# Swaps in a minibinder against a flavin reductase family protein

The binder covers a mixed surface on a flavin reductase family protein from Hyphomicrobiales, where helices, strands and loops bring together exposed hydrophobic side chains, small polar groups and several positive charges. The starting design has 79 residues and meets this surface mainly through a long loop, with help from the helices on either side.

Target sequence: MNAPVVIPPAAVPVGRDLFKTVSSHWPSGVAVVTTAAGDGTLHGLTMSAVIALSLEPMQFLISVDKTSNTLPVLKEKRRFCINFLSSEQRDICMLFASKAADKFASVGHRLSDTGLPMIDGAVSCINCDVNSIIASGDHEIMIGDVRDMEHFGGEPLIHFKRSFHKARPA

Starting binder sequence: MDVDKLFSEKEIEKLKEFVKYAKEDEEFEITDEDLQYFLDNGYVPLGPGYPNGDNISFEDILEEFLEDLKYERKLKEKQ

Backbone model:
């Protein structure tokens, strides 16, 4: 008769809290992803889930929560602009993450050739045409072909342990 | 825009009320150091398991902040 294998319990509980802790210890930049509805209404959301995916062809990836208010607009427009925020734009990060109505009223911006907001003061803006959308778990991955991009410089806004930081040379 | 003041006076007032709530109803002390860090560095939960990045209330931020503090102290106590 074989004894059952006993696996000792983990030192730290496994679950949603551990997932949140582990994932928040991977530092990132912060972006506002913008788009526009068919009626011209501007939309955007804050996210850290941005990846430079491919050079040939040039592609970026974003990962959007299925419950996002912006997701239906993104799927209809099939275009987005990634605005990498500077260290001076914590307020813009918080605004676009929030429930506020009319977020663009207080945010300096200009429109891309396809009518998408490019946020003034951003480190970079990347305009993309959606190539593919892949559902996985509670998110949808959008792969965007780069239409155009511009780098303006400045210090990036860093997100680490759910708080804002500045980059420093090592 | 005041780049040194991330939170409005109304949000700071809600934070003060939340500190009382945490102490009285949750029996958890949010320290002055924790509060100063929150005010200086800001706080926004992003990623899976949080409200998505276009519909986060300040109350959501406060609740996640408290849960993070509780979890971090739980980890320290296991040392």
């Amino acid at each position: 008769m074989n004894a059952p294998v006993v696996i000792p319990p983990a030192a730290v509980p496994v679950g949603r809290d551990l997932f949140k802790t582990v994932s928040s210890h991977w530092p990132s930049g912060v972006a506002v992803v913008t788009t526009a509805a068919g009626d011209g209404t501007l939309h955007g959301l804050t996210m850290s889930a941005v990846i430079a995916l491919s050079l040939e062809p040039m592609q970026f990836l974003i990962s959007v929560d299925k419950t996002s208010n912006t997701l239906p607009v993104l799927k209809e427009k099939r275009r987005f602009c990634i605005n990498f925020l500077s260290s001076e734009q914590r307020d813009i990060c918080m605004l676009f993450a929030s429930k506020a109505a009319d977020k663009f009223a207080s945010v300096g911006h200009r429109l891309s050739d396809t009518g998408l907001p490019m946020i003034d003061g951003a480190v970079s803006c990347i305009n993309c045409d959606v190539n593919s959308i892949i559902a996985s778990g509670d998110h949808e991955i959008m792969i965007g072909d780069v239409r155009d991009m511009e780098h303006f410089g400045g210090e990036p806004l860093i997100h680490f342990k759910r708080s804002f930081h500045k980059a420093r040379p090592a | 825009m005041d780049v040194d003041k991330l939170f409005s006076e109304k949000e700071i007032e809600k934070l003060k009320e939340f500190v009382k709530y945490a102490k009285e109803d949750e029996e958890f002390e949010i320290t002055d150091e924790d509060l100063q860090y929150f005010l200086d560095n800001g706080y926004v939960p992003l990623g899976p398991g949080y409200p998505n990045g276009d519909n986060i209330s300040f109350e959501d931020i406060l609740e996640e902040f408290l849960e993070d503090l509780k979890y971090e102290r739980k980890l320290k106590e296991k040392q």

All structures and outcomes here are model predictions, and none has been tested by experiment. Each step applies one or two swaps to the baseline, the best design so far, and is compared with it.

## Step 1: V to L at position 44, D to N at position 68

Predicted binding is stronger with this pair, which enters the baseline. In the binder's loop, L44 keeps valine's contacts with target M94 and F164 and its backbone hydrogen bonds to target H159 and R162, while also reaching target A97. The longer side chain plausibly fills this hydrophobic patch better. In binder helix 3, N68 trades a salt bridge with target R162 for a hydrogen bond. Neither swap can take the credit alone.

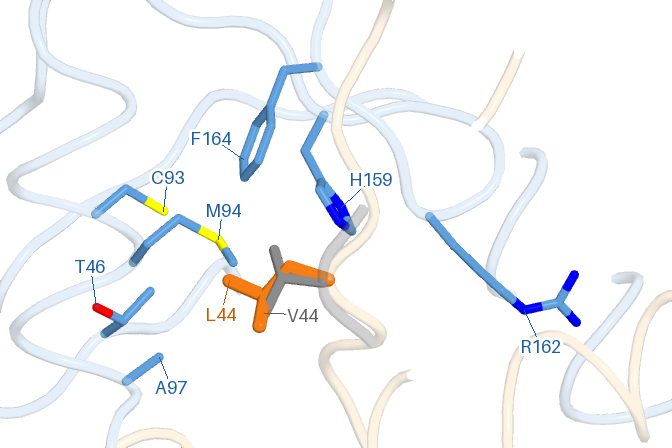
V to L at position 44 near target M94, A97 and F164, with the old side chain gray, the new one orange and target residues blue. These views use one predicted model apiece and draw its polar contacts as dashes; the text goes by what most predictions agree on, which may be fewer bonds.

## Step 2: N to S at position 52

The modelled interface improves, and S52 joins the baseline. This binder loop residue still lies against target D65 and S68 but gives up a hydrogen bond to target T67, and binder N55 loses one to target K99. These losses do not explain the gain, though a smaller polar side chain may sit more easily here.

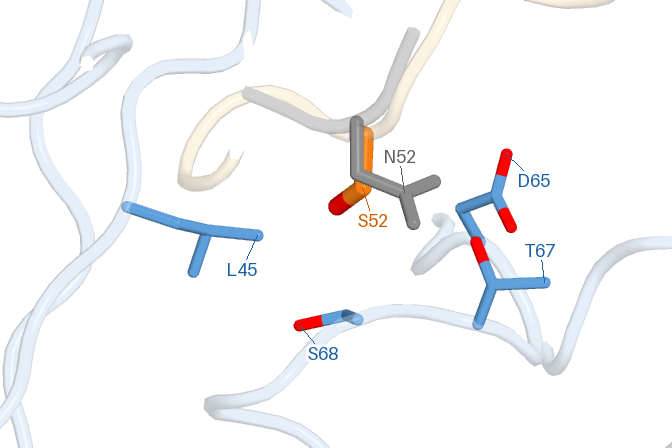
N to S at position 52, with target D65, T67 and S68.

## Step 3: S to V at position 52, G to Y at position 53

Together these swaps weaken predicted binding, so the baseline stays. Binder V52 touches target T67 and S68 instead of D65 and S68, and offers no hydroxyl to these polar neighbours. Binder Y53 keeps glycine's backbone hydrogen bond with target T46, but its ring adds no steady contact. Either swap could be responsible.

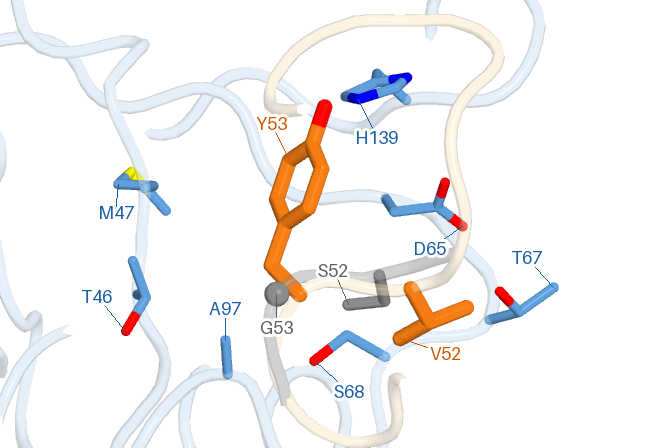
S to V at position 52 and G to Y at position 53, with target T46, D65, T67 and S68.

## Step 4: G to D at position 49, D to E at position 54

The modelled interface deteriorates sharply, and both swaps are dropped. Binder D49 gains a salt bridge with target R162 and touches target F19 and K20, but loses glycine's backbone hydrogen bond to K20. Binder E54 keeps most of aspartate's bonds and gains a backbone bond with target A97, yet no longer bonds to the backbone of target T70. Binder P48 also leaves target H139. A distorted loop may outweigh the new charge pair.

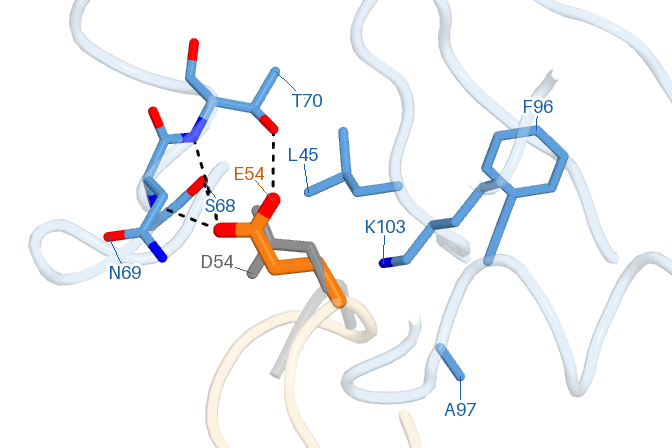
D to E at position 54, with target L45, S68, N69, T70 and K103.

## Step 5: G to L at position 53, Y to G at position 71

Predicted binding is much weaker, and the baseline is unchanged. Binder L53 keeps the backbone bond and rests against target T46, while binder L46 loses its contact with that residue. In binder helix 3, Y71 covered target D17 and L18, whereas G71 only grazes D17. Crowding in the loop and the missing ring could both contribute.

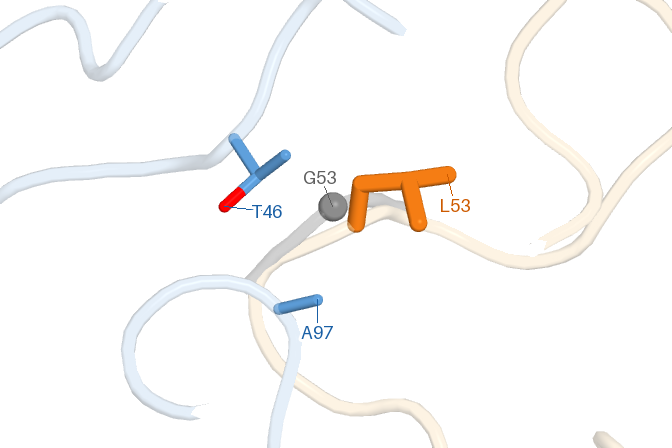
G to L at position 53, with target T46 and A97.

## Step 6: G to A at position 53

This swap leaves predicted binding about the same and is not kept. Binder A53 preserves the backbone bond with target T46 and adds contact with T46 and A97. There appears to be room for a methyl group, but little reward for it.

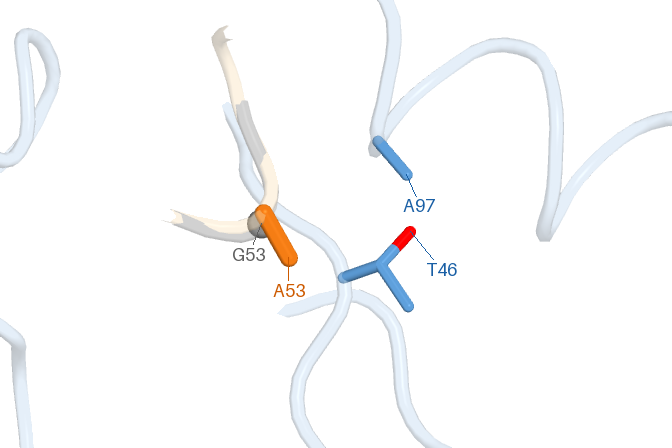
G to A at position 53, with target T46 and A97.

## Step 7: E to G at position 27

The modelled interface is essentially unchanged, as is the baseline. Neither residue at this binder loop position touches the target steadily. A few contacts appear elsewhere, including binder F7 with target M94, without a clear benefit.

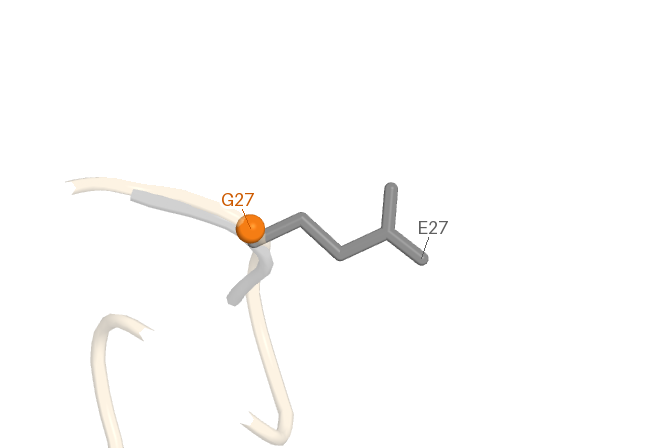
E to G at position 27, with no target residue close enough to draw.

## Step 8: D to W at position 54

Predicted binding becomes far weaker, and the swap is discarded. Binder D54 hydrogen bonds to the side chains of target S68 and T70, to the backbone of target N69 and T70, and through its own backbone to target K103. W54 retains only contact with target L45. Binder G53 and N55 also lose their backbone bonds with target T46 and A97. The small carboxylate probably anchors this stretch in a way that a bulky indole cannot.

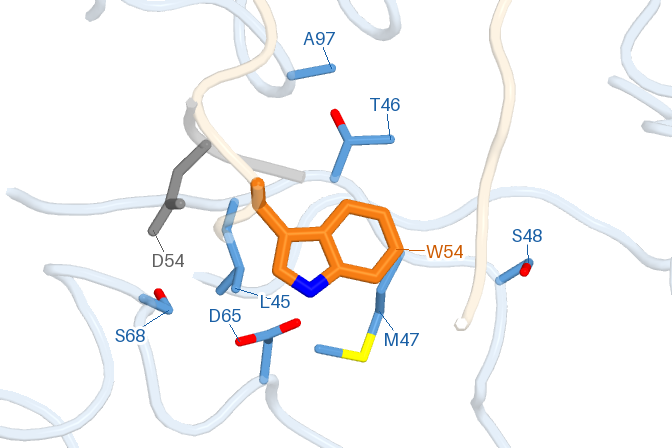
D to W at position 54, with target L45, T46, S68 and A97.

## Step 9: L to I at position 6, D to F at position 40

Predicted binding holds about level, and neither swap is adopted. Near the binder's N terminus, I6 meets target R90, M94 and F164 just as leucine does. In binder helix 2, position 40 bonds to target R90 through its backbone, which phenylalanine can do as well as aspartate.

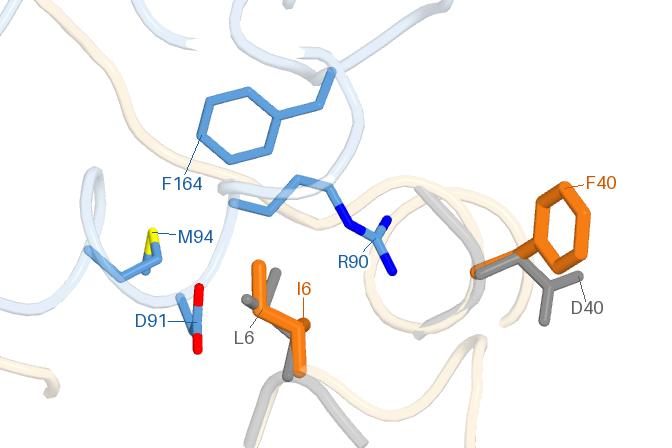
L to I at position 6 and D to F at position 40, with target R90, M94 and F164.

## Step 10: Y to I at position 71

The modelled interface deteriorates, so the baseline keeps Y71. Binder I71 still touches target D17 but loses target L18, and a new salt bridge between binder E72 and target R162 does not compensate. Tyrosine's long, flat side chain likely covers this target helix better.

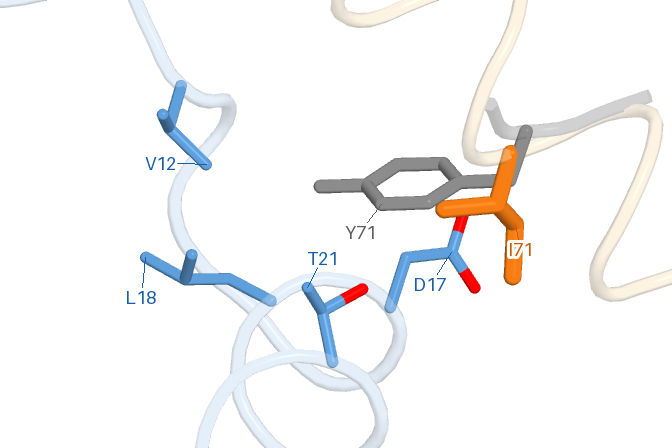
Y to I at position 71, with target D17, L18 and T21.

## Step 11: I to M at position 56

There is little change in predicted binding, and I56 stays. Binder M56 loses isoleucine's packing against target A97 but keeps the backbone hydrogen bond with it, suggesting that the backbone matters more at this loop position.

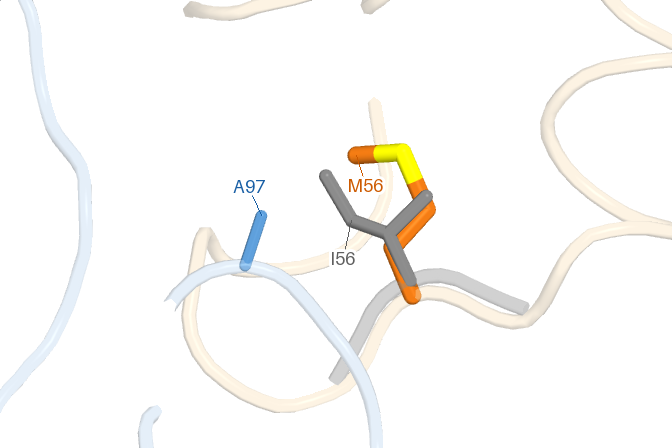
I to M at position 56, with target A97.

## Step 12: G to W at position 49, N to W at position 68

With these swaps the modelled interface deteriorates greatly, and both are set aside. Binder W49 touches target F19, K20 and S24 but loses the backbone bond to K20. Binder W68 lies against target R162 without asparagine's hydrogen bond. Binder N41 and G42 also lose backbone bonds to target F164 and S163, so the added bulk may unseat the loop, though the two swaps cannot be separated.

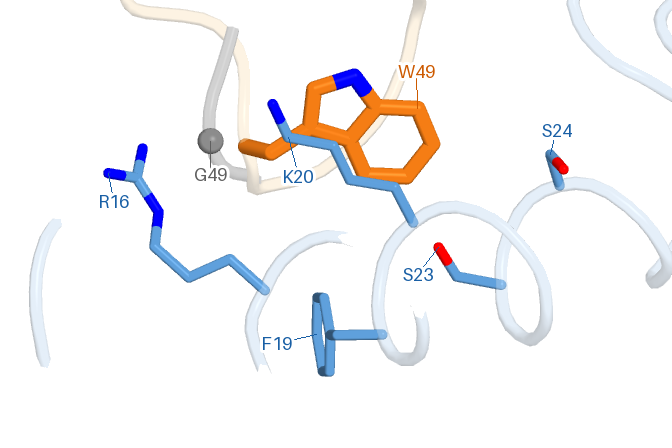
G to W at position 49, with target F19, K20 and S24.

## Step 13: D to N at position 4, N to D at position 68

Predicted binding hardly moves, and the baseline stands. Binder position 4 only brushes target R90 with either residue, while binder D68 restores the original salt bridge with target R162. Both polar partners seem to suit that arginine, which hints that L44 supplied the gain in step 1.

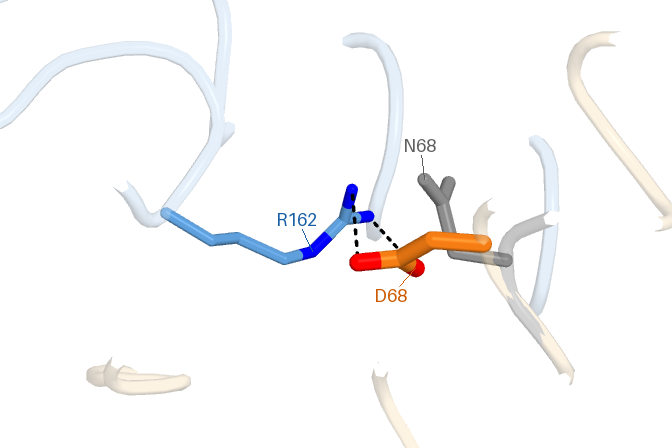
N to D at position 68, with target R162.

## Step 14: Y to S at position 37, D to W at position 54

This pair makes predicted binding much weaker and is not carried forward. In binder helix 2, S37 loses tyrosine's contact with target S163. Binder W54 touches only target N69, with all of aspartate's hydrogen bonds gone. W54 alone causes a large loss in step 8, so the cost of S37 is unclear.

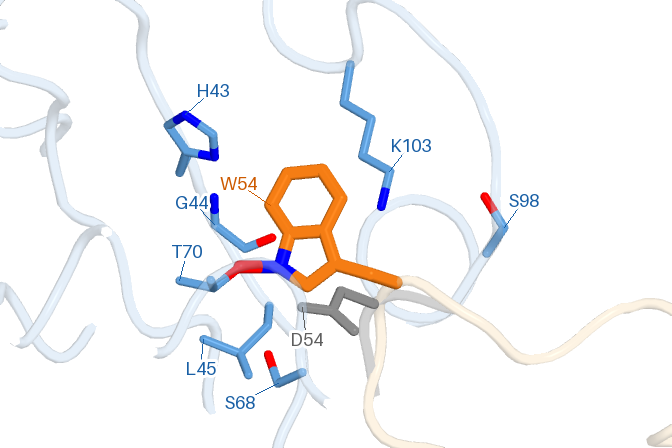
D to W at position 54, with target L45, S68, T70 and K103.

## Step 15: G to W at position 53

The modelled interface deteriorates severely, and the baseline retains G53. Binder W53 keeps the backbone bond and leans on target T46, but neighbouring binder S52 loses target D65 and S68. Since alanine is tolerated here, size is the likely problem.

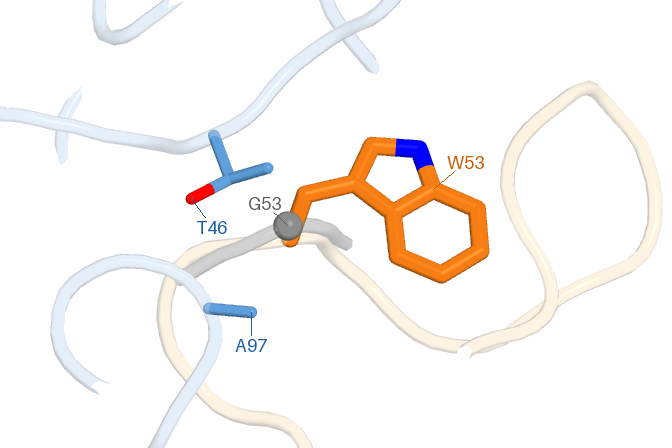
G to W at position 53, with target T46 and A97.

## Step 16: S to T at position 52, G to L at position 53

Predicted binding is far weaker, and neither swap is kept. Binder T52 leaves target S68 for L45, M47 and V64, and bonds to the backbone of target D65. Binder L53 keeps its bond with target T46 and touches target A97. The rearrangement fits crowding by a large residue at position 53, although threonine may share the blame.

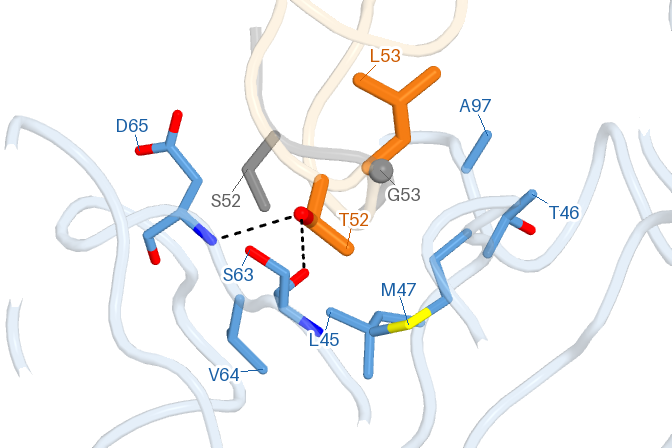
S to T at position 52 and G to L at position 53, with target L45, T46, M47, V64, D65 and A97.

## Step 17: I to P at position 56

A large deterioration of the modelled interface follows, so the baseline remains. Binder P56 loses both the packing and the backbone bond with target A97, bonding to target K99 instead. The whole binder shifts, and its L6 and D40 leave target R90. Proline has no backbone NH and restricts the chain, which may explain why it disrupts a position that accepts methionine.

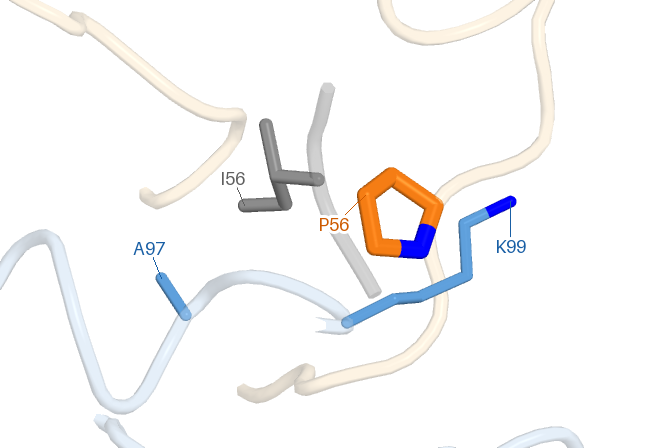
I to P at position 56, with target A97 and K99.

## Step 18: G to P at position 53

Predicted binding is about unchanged, and the swap is not taken up. Binder P53 keeps the backbone bond with target T46 and rests against that residue. Like alanine, proline is compact, and this loop position appears to accept its rigidity.

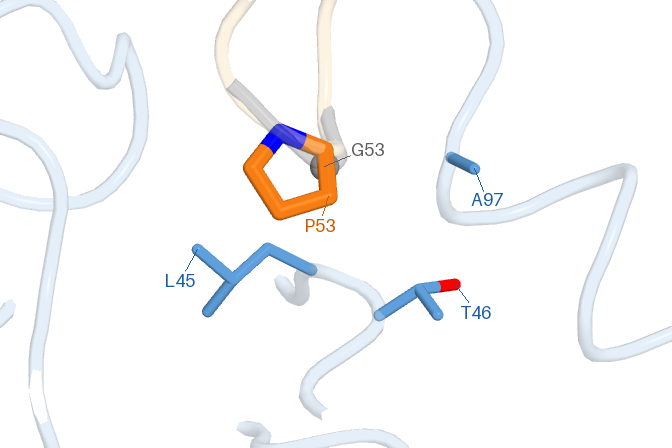
G to P at position 53, with target L45, T46 and A97.

## The resulting design

The best design is the baseline from step 2, carrying V to L at position 44, N to S at position 52 and D to N at position 68. Its predicted binding is stronger than that of the starting design, and its interface is modelled with confidence.

Final binder sequence: MDVDKLFSEKEIEKLKEFVKYAKEDEEFEITDEDLQYFLDNGYLPLGPGYPSGDNISFEDILEEFLENLKYERKLKEKQ

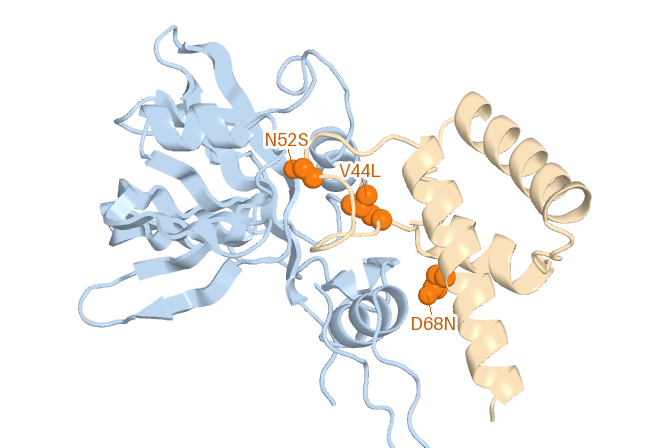
The whole final complex, with the target pale blue, the binder pale orange and side chains that differ from the start as orange spheres.

## What this target wants from a binder

The predictions favor a closely fitted loop with its backbone bonded to target K20, T46, A97, H159 and R162. Binder D54 is the clearest anchor, with a short acidic side chain suited to target S68, N69 and T70. Beside it, they favor serine at binder position 52 and a compact glycine, alanine or proline at 53. Glycine is the safest choice at binder position 49, although its replacements appear only in paired swaps.

Around this loop, the predictions favor aliphatic side chains against target M94 and F164, with leucine at binder position 44 and leucine or isoleucine at 6. They also favor binder Y71 over target D17 and L18, and asparagine or aspartate at binder position 68 facing target R162. Binder positions 4, 27 and 40 appear permissive.

The changes to avoid are bulky residues at binder positions 53 and 54, proline at 56 and loss of the ring at 71. In these models, new contacts seldom help when they displace the loop's existing ones.